# Designing a minibinder against a Thalassospira tyrosine phosphatase domain

The target is a tyrosine specific protein phosphatases domain-containing protein from Thalassospira.

Target sequence: MYIRAILPVTNGQKTGIIQMAVPGYDVDECGHLTMDFGRCQAALAELKRLHVRHYVCLTTLSEIGPEETGDIRDLVTRQGIKSHHLPIEDYAKPDGNFLSAWRKVSPQLQACLDAGDGVALQCLAGYGRSGTVAALLLIERGMAPDIAIETVKRISGESIESSVQLDFLLSRSAL

Starting binder: MTEKQKRRAMKLLIANFKALIGTADPAVREAAERLHRIFSNPDREITPEEWQEARRFVAENRDRMR

Folding the sequences together gives this model.
């Protein structure tokens, strides 16, 4: 329902780096984003089946309010999944606050992937910010930035939605 | 509804059309492709009728998404 892509880290693996939309959200009759808790819970239970051990929430509190963000975190935690909130503004690149927190979070995600388990990356639609962070994880695993970008786009389609996100990823190879 | 709220709703609808294009049902795929073209065109204003059609289409076919 809300999973957009699963990027396998090793051949034959059925889990890996997961791009997903905000679980349980739809557009109501008035045009507002609303959460159905039953669908949200079902979507998050699917992550358990996929051996997901880490969940990275990339939406801001202005997009998804603090209460609903907390509800998602609590449901994720009840599945035994470690939750991280690393917000990125929509269409923007990761900023200094993100990168500071990422230094502590990324090694945990990489260890999870090395063990053959899954990492979920959630943004609003499941393509832009989730695709950007998915490519970042691939680059940090040793993939050339242009190949990482191409891999994410091939598997998930129109991922990595802005030029600033592409430029961010390309600059990571210069380091 | 604010411009930011409208943009987020549009973004989620477009993402759901993309997910439904992957479905095995040819009628659902064809409708999703049509709605994706309409909603992704920056030069096209979305009518209230098209907005409700899109919302209902996603709701009716939610179980066909991945």
């Amino acid at each position: 329902m809300y999973i957009r892509a699963i990027l396998p880290v090793t051949n034959g693996q059925k889990t890996g780096i997961i791009q997903m939309a905000v679980p349980g959200y739809d557009v109501d009759e008035c045009g507002h984003l609303t959460m159905d808790f039953g669908r949200c819970q079902a979507a998050l239970a699917e992550l358990k089946r996929l051996h997901v051990r880490h969940y990275v929430c990339l939406t801001t509190l202005s997009e998804i309010g603090p209460e609903e963000t907390g509800d998602i975190r609590d449901l994720v935690t009840r599945q035994g999944i470690k939750s991280h909130h690393l917000p990125i503004e929509d269409y923007a690149k990761p900023d200094g606050n993100f990168l500071s927190a990422w230094r502590k979070v990324s090694p945990q995600l990489q260890a999870c992937l090395d063990a053959g388990d899954g990492v979920a990356l959630q943004c609003l639609a499941g393509y832009g910010r989730s695709g950007t962070v998915a490519a970042l994880l691939l680059i940090e695993r040793g993939m050339a930035p242009d190949i990482a970008i191409e891999t994410v786009k091939r598997i998930s389609g129109e991922s990595i939605e802005s030029s600033v996100q592409l430029d961010f990823l390309l600059s990571r190879s210069a380091l | 509804m604010t411009e930011k709220q409208k943009r987020r709703a549009m973004k989620l609808l477009i993402a759901n059309f993309k997910a439904l294009i992957g479905t095995a049902d040819p009628a659902v795929r064809e409708a999703a492709e049509r709605l994706h073209r309409i909603f992704s065109n920056p030069d096209r204003e979305i009518t209230p009728e098209e907005w409700q059609e899109a919302r209902r289409f996603v709701a009716e076919n939610r179980d066909r998404m991945r």

Every structure here is predicted, and every verdict on binding is computed from those structures rather than measured.

## Design 1: A15G, R55K, R62Y

Problem: In the starting binder, our first parent, Ala15 rests on target Ala125 and Tyr127, Arg55 lies along target Val27 to Glu29, and Arg62 forms a salt bridge with target Asp26. What follows from A15G, R55K and R62Y?

Solution: The design is a much poorer predicted binder and cannot be placed reliably on the target. Losing the salt bridge may contribute, but the three mutations cannot be separated.

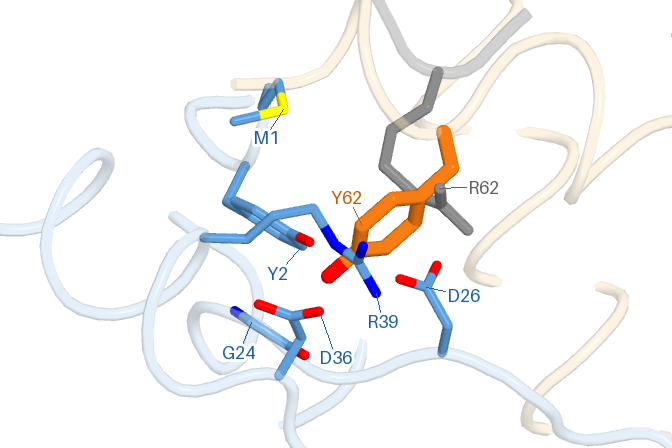
R62Y, laid onto the parent's pose near target Asp26 and Arg39, with the old side chain gray, the new one orange and target residues blue. Throughout, dashed lines are the polar contacts of just the one model drawn; the text counts only contacts that most of the models share.

## Design 2: L12K, R66I

Problem: The binder's Leu12 sits against target Tyr25, Asp26 and Leu33, while its terminal Arg66 grazes target Met1 and Ile3. How do L12K and R66I fare?

Solution: A much poorer predicted binder results, with no dependable pose. A plausible cause is the charge introduced into a largely nonpolar contact at position 12.

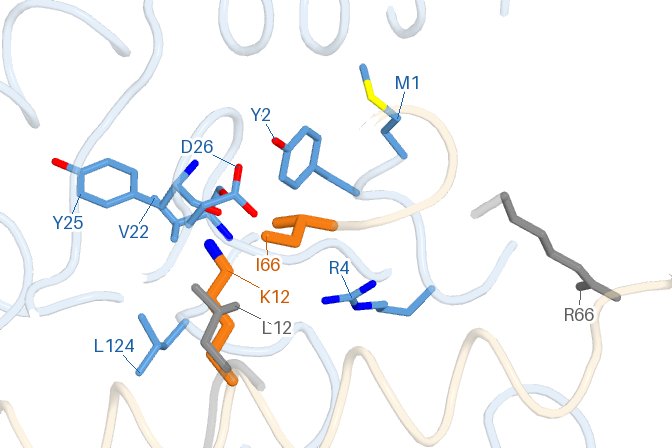
L12K and R66I, laid onto the parent's pose, with target Met1, Tyr25 and Asp26.

## Design 3: K11D, L13Y

Problem: On the binder's first helix, Lys11 bridges target Asp90 and Glu161, and Leu13 touches target Val27. What do K11D and L13Y do?

Solution: They make a far poorer predicted binder. Asp11 hydrogen-bonds to target Tyr91 and Tyr13 to target Asp26, but both salt bridges are gone. Placing a negative charge beside target Asp90 probably outweighs the new bonds.

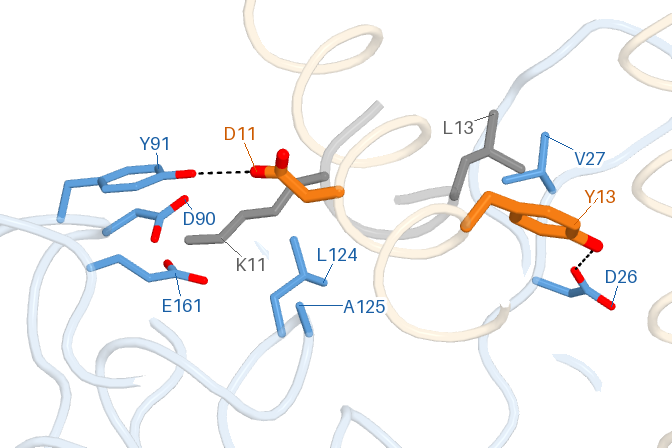
K11D and L13Y with target Asp26, Val27, Asp90 and Tyr91.

## Design 4: R8H, A15E

Problem: Binder Arg8 hydrogen-bonds to the backbone of target Ser62 and leans on Glu63 and Leu124; binder Ala15 meets target Ala125 and Tyr127. What about R8H with A15E?

Solution: This is a much poorer predicted binder, and its placement is uncertain. Glutamate may be too large and polar for the alanine's place, though the histidine could also matter.

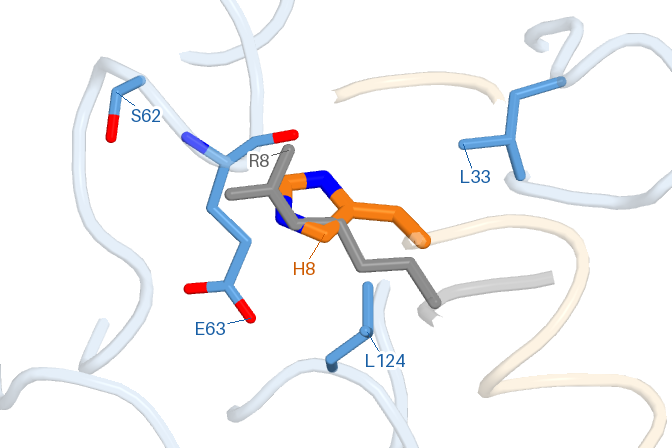
R8H with target Leu33, Ser62, Glu63 and Leu124.

## Design 5: R55K, R62K

Problem: On the binder's third helix, Arg55 covers target Val27 to Glu29 and Arg62 pairs with target Asp26. Both R55K and R62K retain the charge; what is the effect?

Solution: The design is a poorer predicted binder. Lys55 moves to target Gly31, and Lys62 touches target Arg39 without bridging to Asp26. Charge alone apparently does not preserve these contacts.

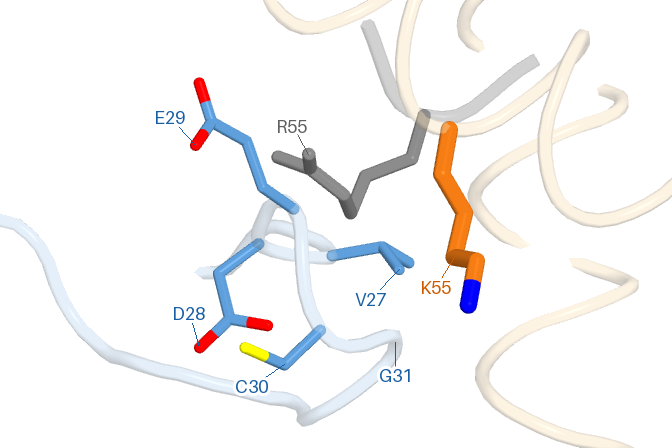
R55K beside target Val27 to Gly31.

## Design 6: A9D, M65R

Problem: Binder Ala9 contacts target Val27, and binder Met65 brushes target Met1 and Arg4. How do A9D and M65R compare?

Solution: Together they give a poorer predicted binder. Asp9 leaves the valine and only skims target Leu33, while Arg65 approaches target Arg39. Lost nonpolar packing and repulsion between arginines are both plausible costs.

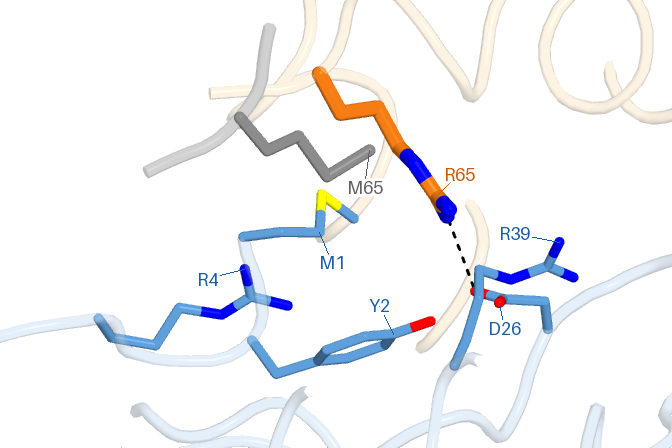
M65R with target Met1, Arg4, Asp26 and Arg39.

## Design 7: R8E, R55D

Problem: Binder Arg8 lies by target Ser62, Glu63 and Leu124, and binder Arg55 by target Val27 to Glu29. What happens when R8E and R55D reverse both charges?

Solution: The design is about as good a predicted binder as the parent, which stays. Glu8 still touches target Glu63 and Leu124, and Asp55 target Asp28 and Glu29, despite the like charges. Neither arginine seems essential.

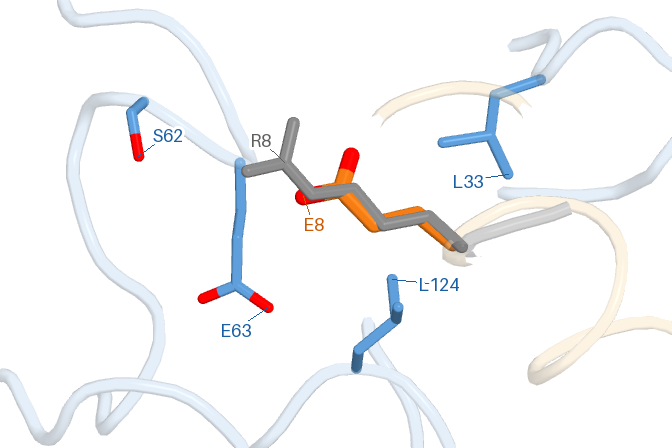
R8E with target Ser62, Glu63 and Leu124.

## Design 8: Q52K, R55A

Problem: Binder Gln52 hydrogen-bonds to the backbone of target Glu29, which binder Arg55 also touches. What comes of Q52K and R55A?

Solution: The result is a better predicted binder and becomes the parent. Lys52 lies against target Glu29, Ala55 fits against Asp28 and Glu29, and the binder's unchanged Arg56 gains a salt bridge to Glu29. A small residue at 55 may let its positive neighbors approach this acidic stretch, although neither mutation is tested alone.

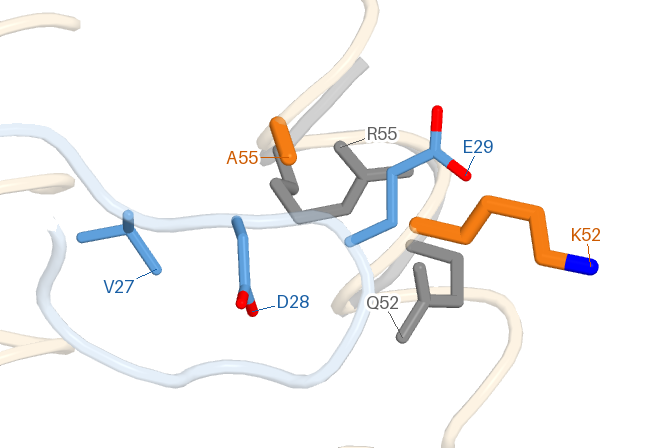
Q52K and R55A with target Val27, Asp28 and Glu29.

## Design 9: R8K, K11M, A15P

Problem: In the new parent, Arg8 bonds to target Ser62, Lys11 bridges target Asp90 and Glu161, and Ala15 meets target Ala125 and Tyr127. How do R8K, K11M and A15P perform?

Solution: They yield a much poorer predicted binder. Lys8 bonds to the backbone of target Glu63, Met11 touches only target Leu124, and Pro15 keeps target Tyr127. The missing salt bridges and a proline within the helix are both likely liabilities.

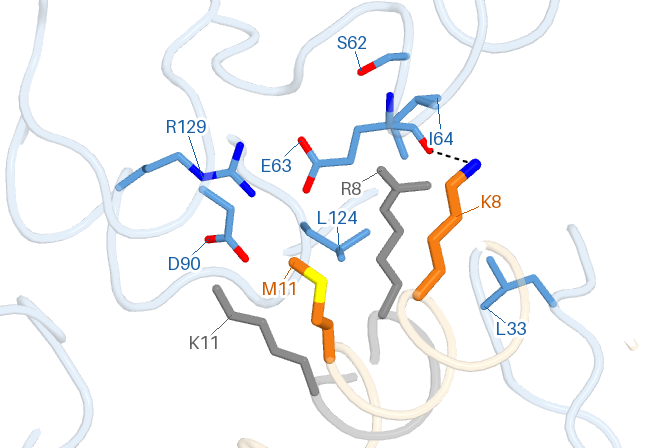
R8K and K11M with target Glu63, Asp90 and Leu124.

## Design 10: K11R, K18L, A55R

Problem: Binder Lys11 pairs with two target acids, Lys18 touches target Tyr127 and bridges Glu158, and Ala55 meets target Asp28 and Glu29. What is the effect of K11R, K18L and A55R?

Solution: The design is a far poorer predicted binder, and its pose shifts. Arg11 bridges target Asp90 but not Glu161, Leu18 loses its salt bridge, and Arg55 finds no lasting partner. The two lost charge pairs may have helped position the first helix.

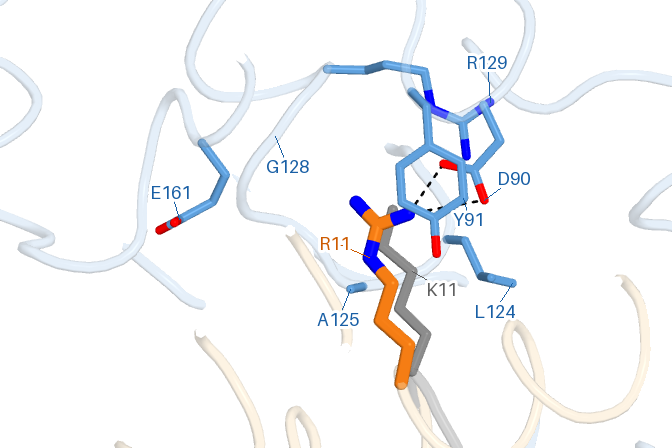
K11R with target Asp90, Tyr91 and Glu161.

## Design 11: K18L, R56Q, M65R

Problem: Binder Lys18 and Arg56 bridge target Glu158 and Glu29, respectively, while binder Met65 grazes target Met1 and Arg4. Where do K18L, R56Q and M65R lead?

Solution: They lead to a much poorer predicted binder in a shifted pose. Leu18 and Gln56 make little or no contact. Arg65 gains a salt bridge to target Asp26, which apparently cannot replace the two surrendered.

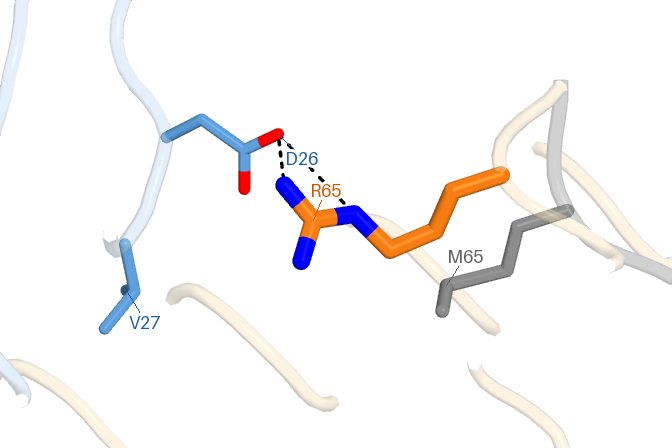
M65R near target Asp26 and Val27, with the old binder laid onto the new pose.

## Design 12: A9I, K11S

Problem: Binder Ala9 touches target Val27, and binder Lys11 reaches past target Tyr91 and Ala125 to its acidic partners. How do A9I and K11S fare?

Solution: This is a poorer predicted binder. Ile9 adds contact with target Leu33, but Ser11 makes only glancing contacts, probably because it lacks both the length and the charge of lysine.

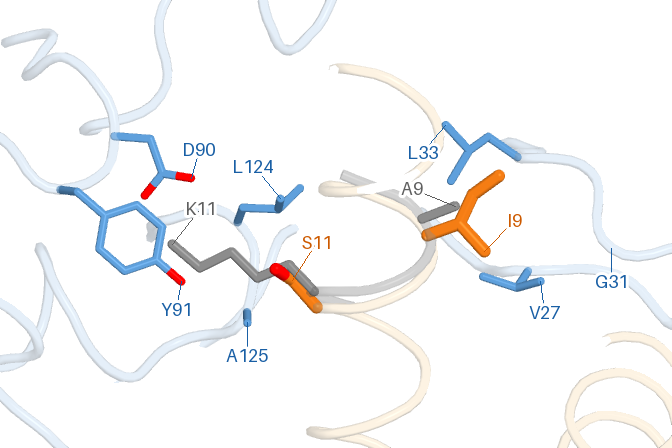
A9I and K11S with target Val27, Leu33, Asp90 and Tyr91.

## Design 13: A9I, R66I

Problem: Binder Ala9 sits on target Val27; binder Arg66 now makes a backbone hydrogen bond with target Met1 and touches Ile3. What do A9I and R66I do?

Solution: A poorer predicted binder emerges. Ile9 again reaches target Leu33, while Ile66 loses the backbone bond. In both A9I designs, binder Met1 leaves target Gly31 and His32, so the added bulk may nudge the helix.

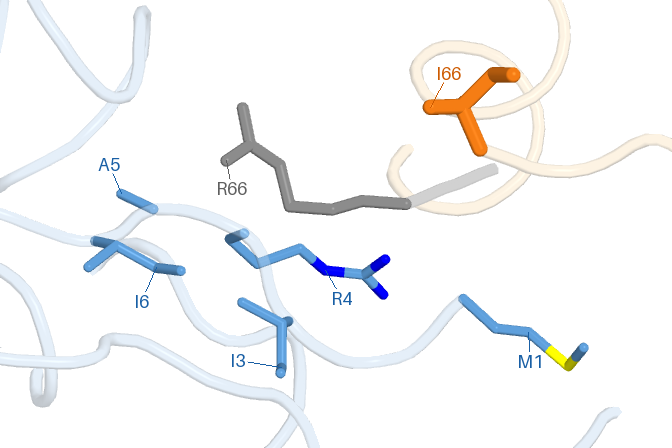
R66I with target Met1, Ile3 and Ile6.

## Design 14: A55F, R66M

Problem: Binder Ala55 faces target Asp28 and Glu29, and binder Arg66 holds target Met1 and Ile3. What follows from A55F and R66M?

Solution: The design is a poorer predicted binder. Phe55 spreads over target Val27, Glu29 and Gly31, while Met66 only skims target Met1. Binder Met1 loses its contacts here too, so that loss is not specific to Ile9. Either the bulky ring or the loosened tail could be responsible.

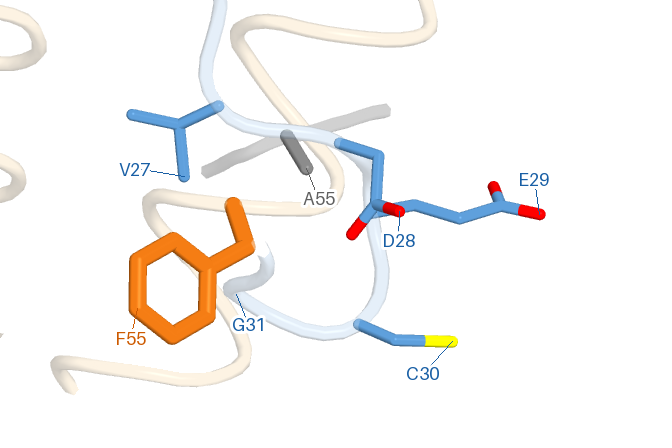
A55F beside target Val27 to Gly31.

## Design 15: L12V, K18L

Problem: Binder Leu12 nestles among target Tyr25, Asp26, Val27 and Leu33, and binder Lys18 meets target Tyr127 and Glu158. How do L12V and K18L compare?

Solution: They produce a much poorer predicted binder. The pose shifts, Val12 settles against target Val22, Tyr25 and Leu124, and Leu18 loses contact. All three K18L designs shift, suggesting that a polar residue here helps hold the pose.

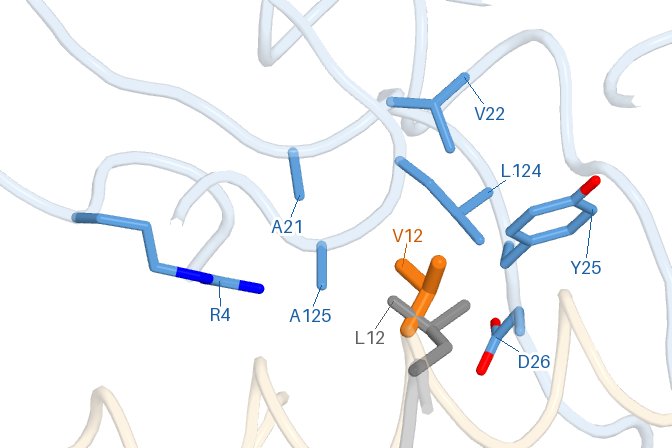
L12V with target Val22, Tyr25 and Leu124.

## Design 16: A15G, N16D

Problem: Binder Ala15 rests on target Ala125 and Tyr127, and binder Asn16 hydrogen-bonds to target Arg4. What about A15G with N16D?

Solution: As a predicted binder it is roughly level with the parent, which is kept. The Gly15 backbone hydrogen-bonds to target Tyr127, and Asp16 forms a salt bridge with target Arg4. Glycine appears tolerable, so it probably does not explain Design 1 by itself.

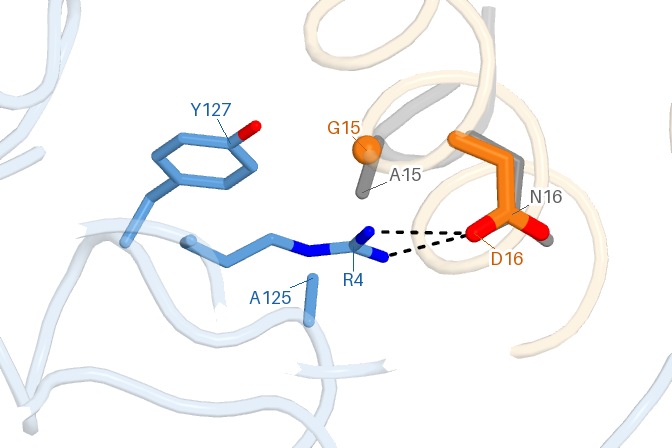
A15G and N16D with target Arg4, Ala125 and Tyr127.

## Design 17: K11A, A19V, K52A

Problem: Binder Lys11 bridges target Asp90 and Glu161, Ala19 brushes target Arg4, and Lys52 touches target Glu29. What comes of K11A, A19V and K52A?

Solution: The design is a far poorer predicted binder, without a trustworthy pose. Removing Lys11 is the likeliest cause, since every design that replaces it falls behind, though always alongside other mutations.

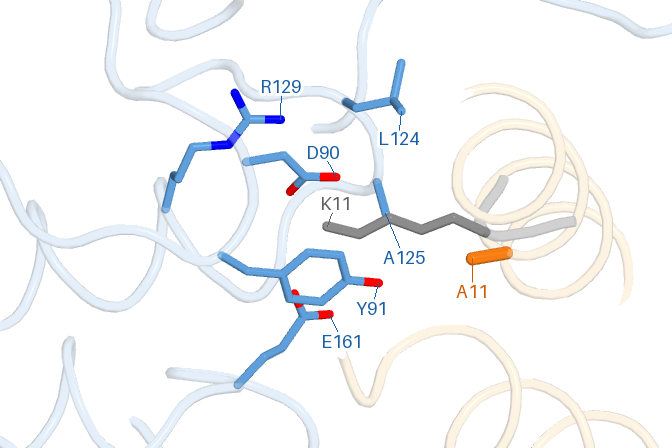
K11A with target Asp90, Tyr91 and Glu161.

## Design 18: A15G, K18H, A59E

Problem: Binder Ala15 meets target Ala125 and Tyr127, Lys18 meets target Tyr127 and Glu158, and Ala59 has no stable partner. What do A15G, K18H and A59E do?

Solution: They give a better predicted binder, which replaces the parent. His18 lies against target Tyr127, Gly157 and Glu158, hydrogen-bonding to Glu158 and the Ser156 backbone. Glu59 bridges target Arg39, Gly15 makes only light contact, and binder His36 gains a bond to target Glu158. The new polar contacts probably explain the gain, but no single mutation can be credited.

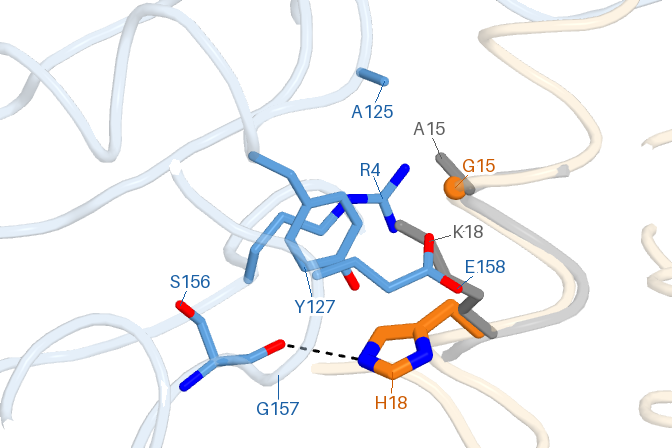
K18H and A15G with target Tyr127, Ser156, Gly157 and Glu158.

## What this target wants from a binder

Design 18 is the best overall, carrying A15G, K18H, Q52K, R55A and A59E. It is a far better predicted binder than the start, with a confidently modelled interface.

Final binder: MTEKQKRRAMKLLIGNFHALIGTADPAVREAAERLHRIFSNPDREITPEEWKEAARFVEENRDRMR

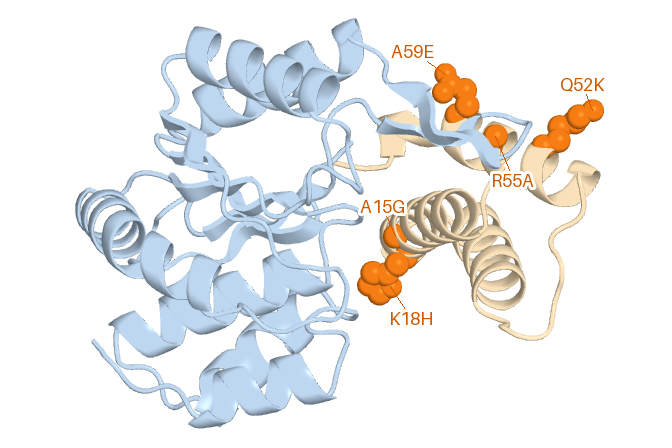
The final complex, with the target pale blue, the binder pale orange and side chains that differ from the start as orange spheres.

On the binder's first helix, the predictions favor lysine at 11 for target Asp90 and Glu161, leucine at 12 for the patch around target Tyr25 and Leu33, and a hydrogen-bonding side chain at 18, preferably histidine, for target Glu158. They favor alanine at 9 and alanine or glycine at 15, while position 8 seems more forgiving.

On the third helix, they favor alanine at 55 between Lys52 and Arg56, facing target Glu29, with glutamate at 59 for target Arg39 and arginine at 62 for target Asp26. At the tail, Arg66 holds the target's N-terminus and, in the final model, bridges target Glu46.

Because mutations always come in groups, these preferences are inferences. The predictions argue against replacing Lys11 or Leu12, enlarging positions 9 and 15, adding an aromatic ring at 55, or putting leucine at 18, arginine at 65 or a nonpolar residue at 66.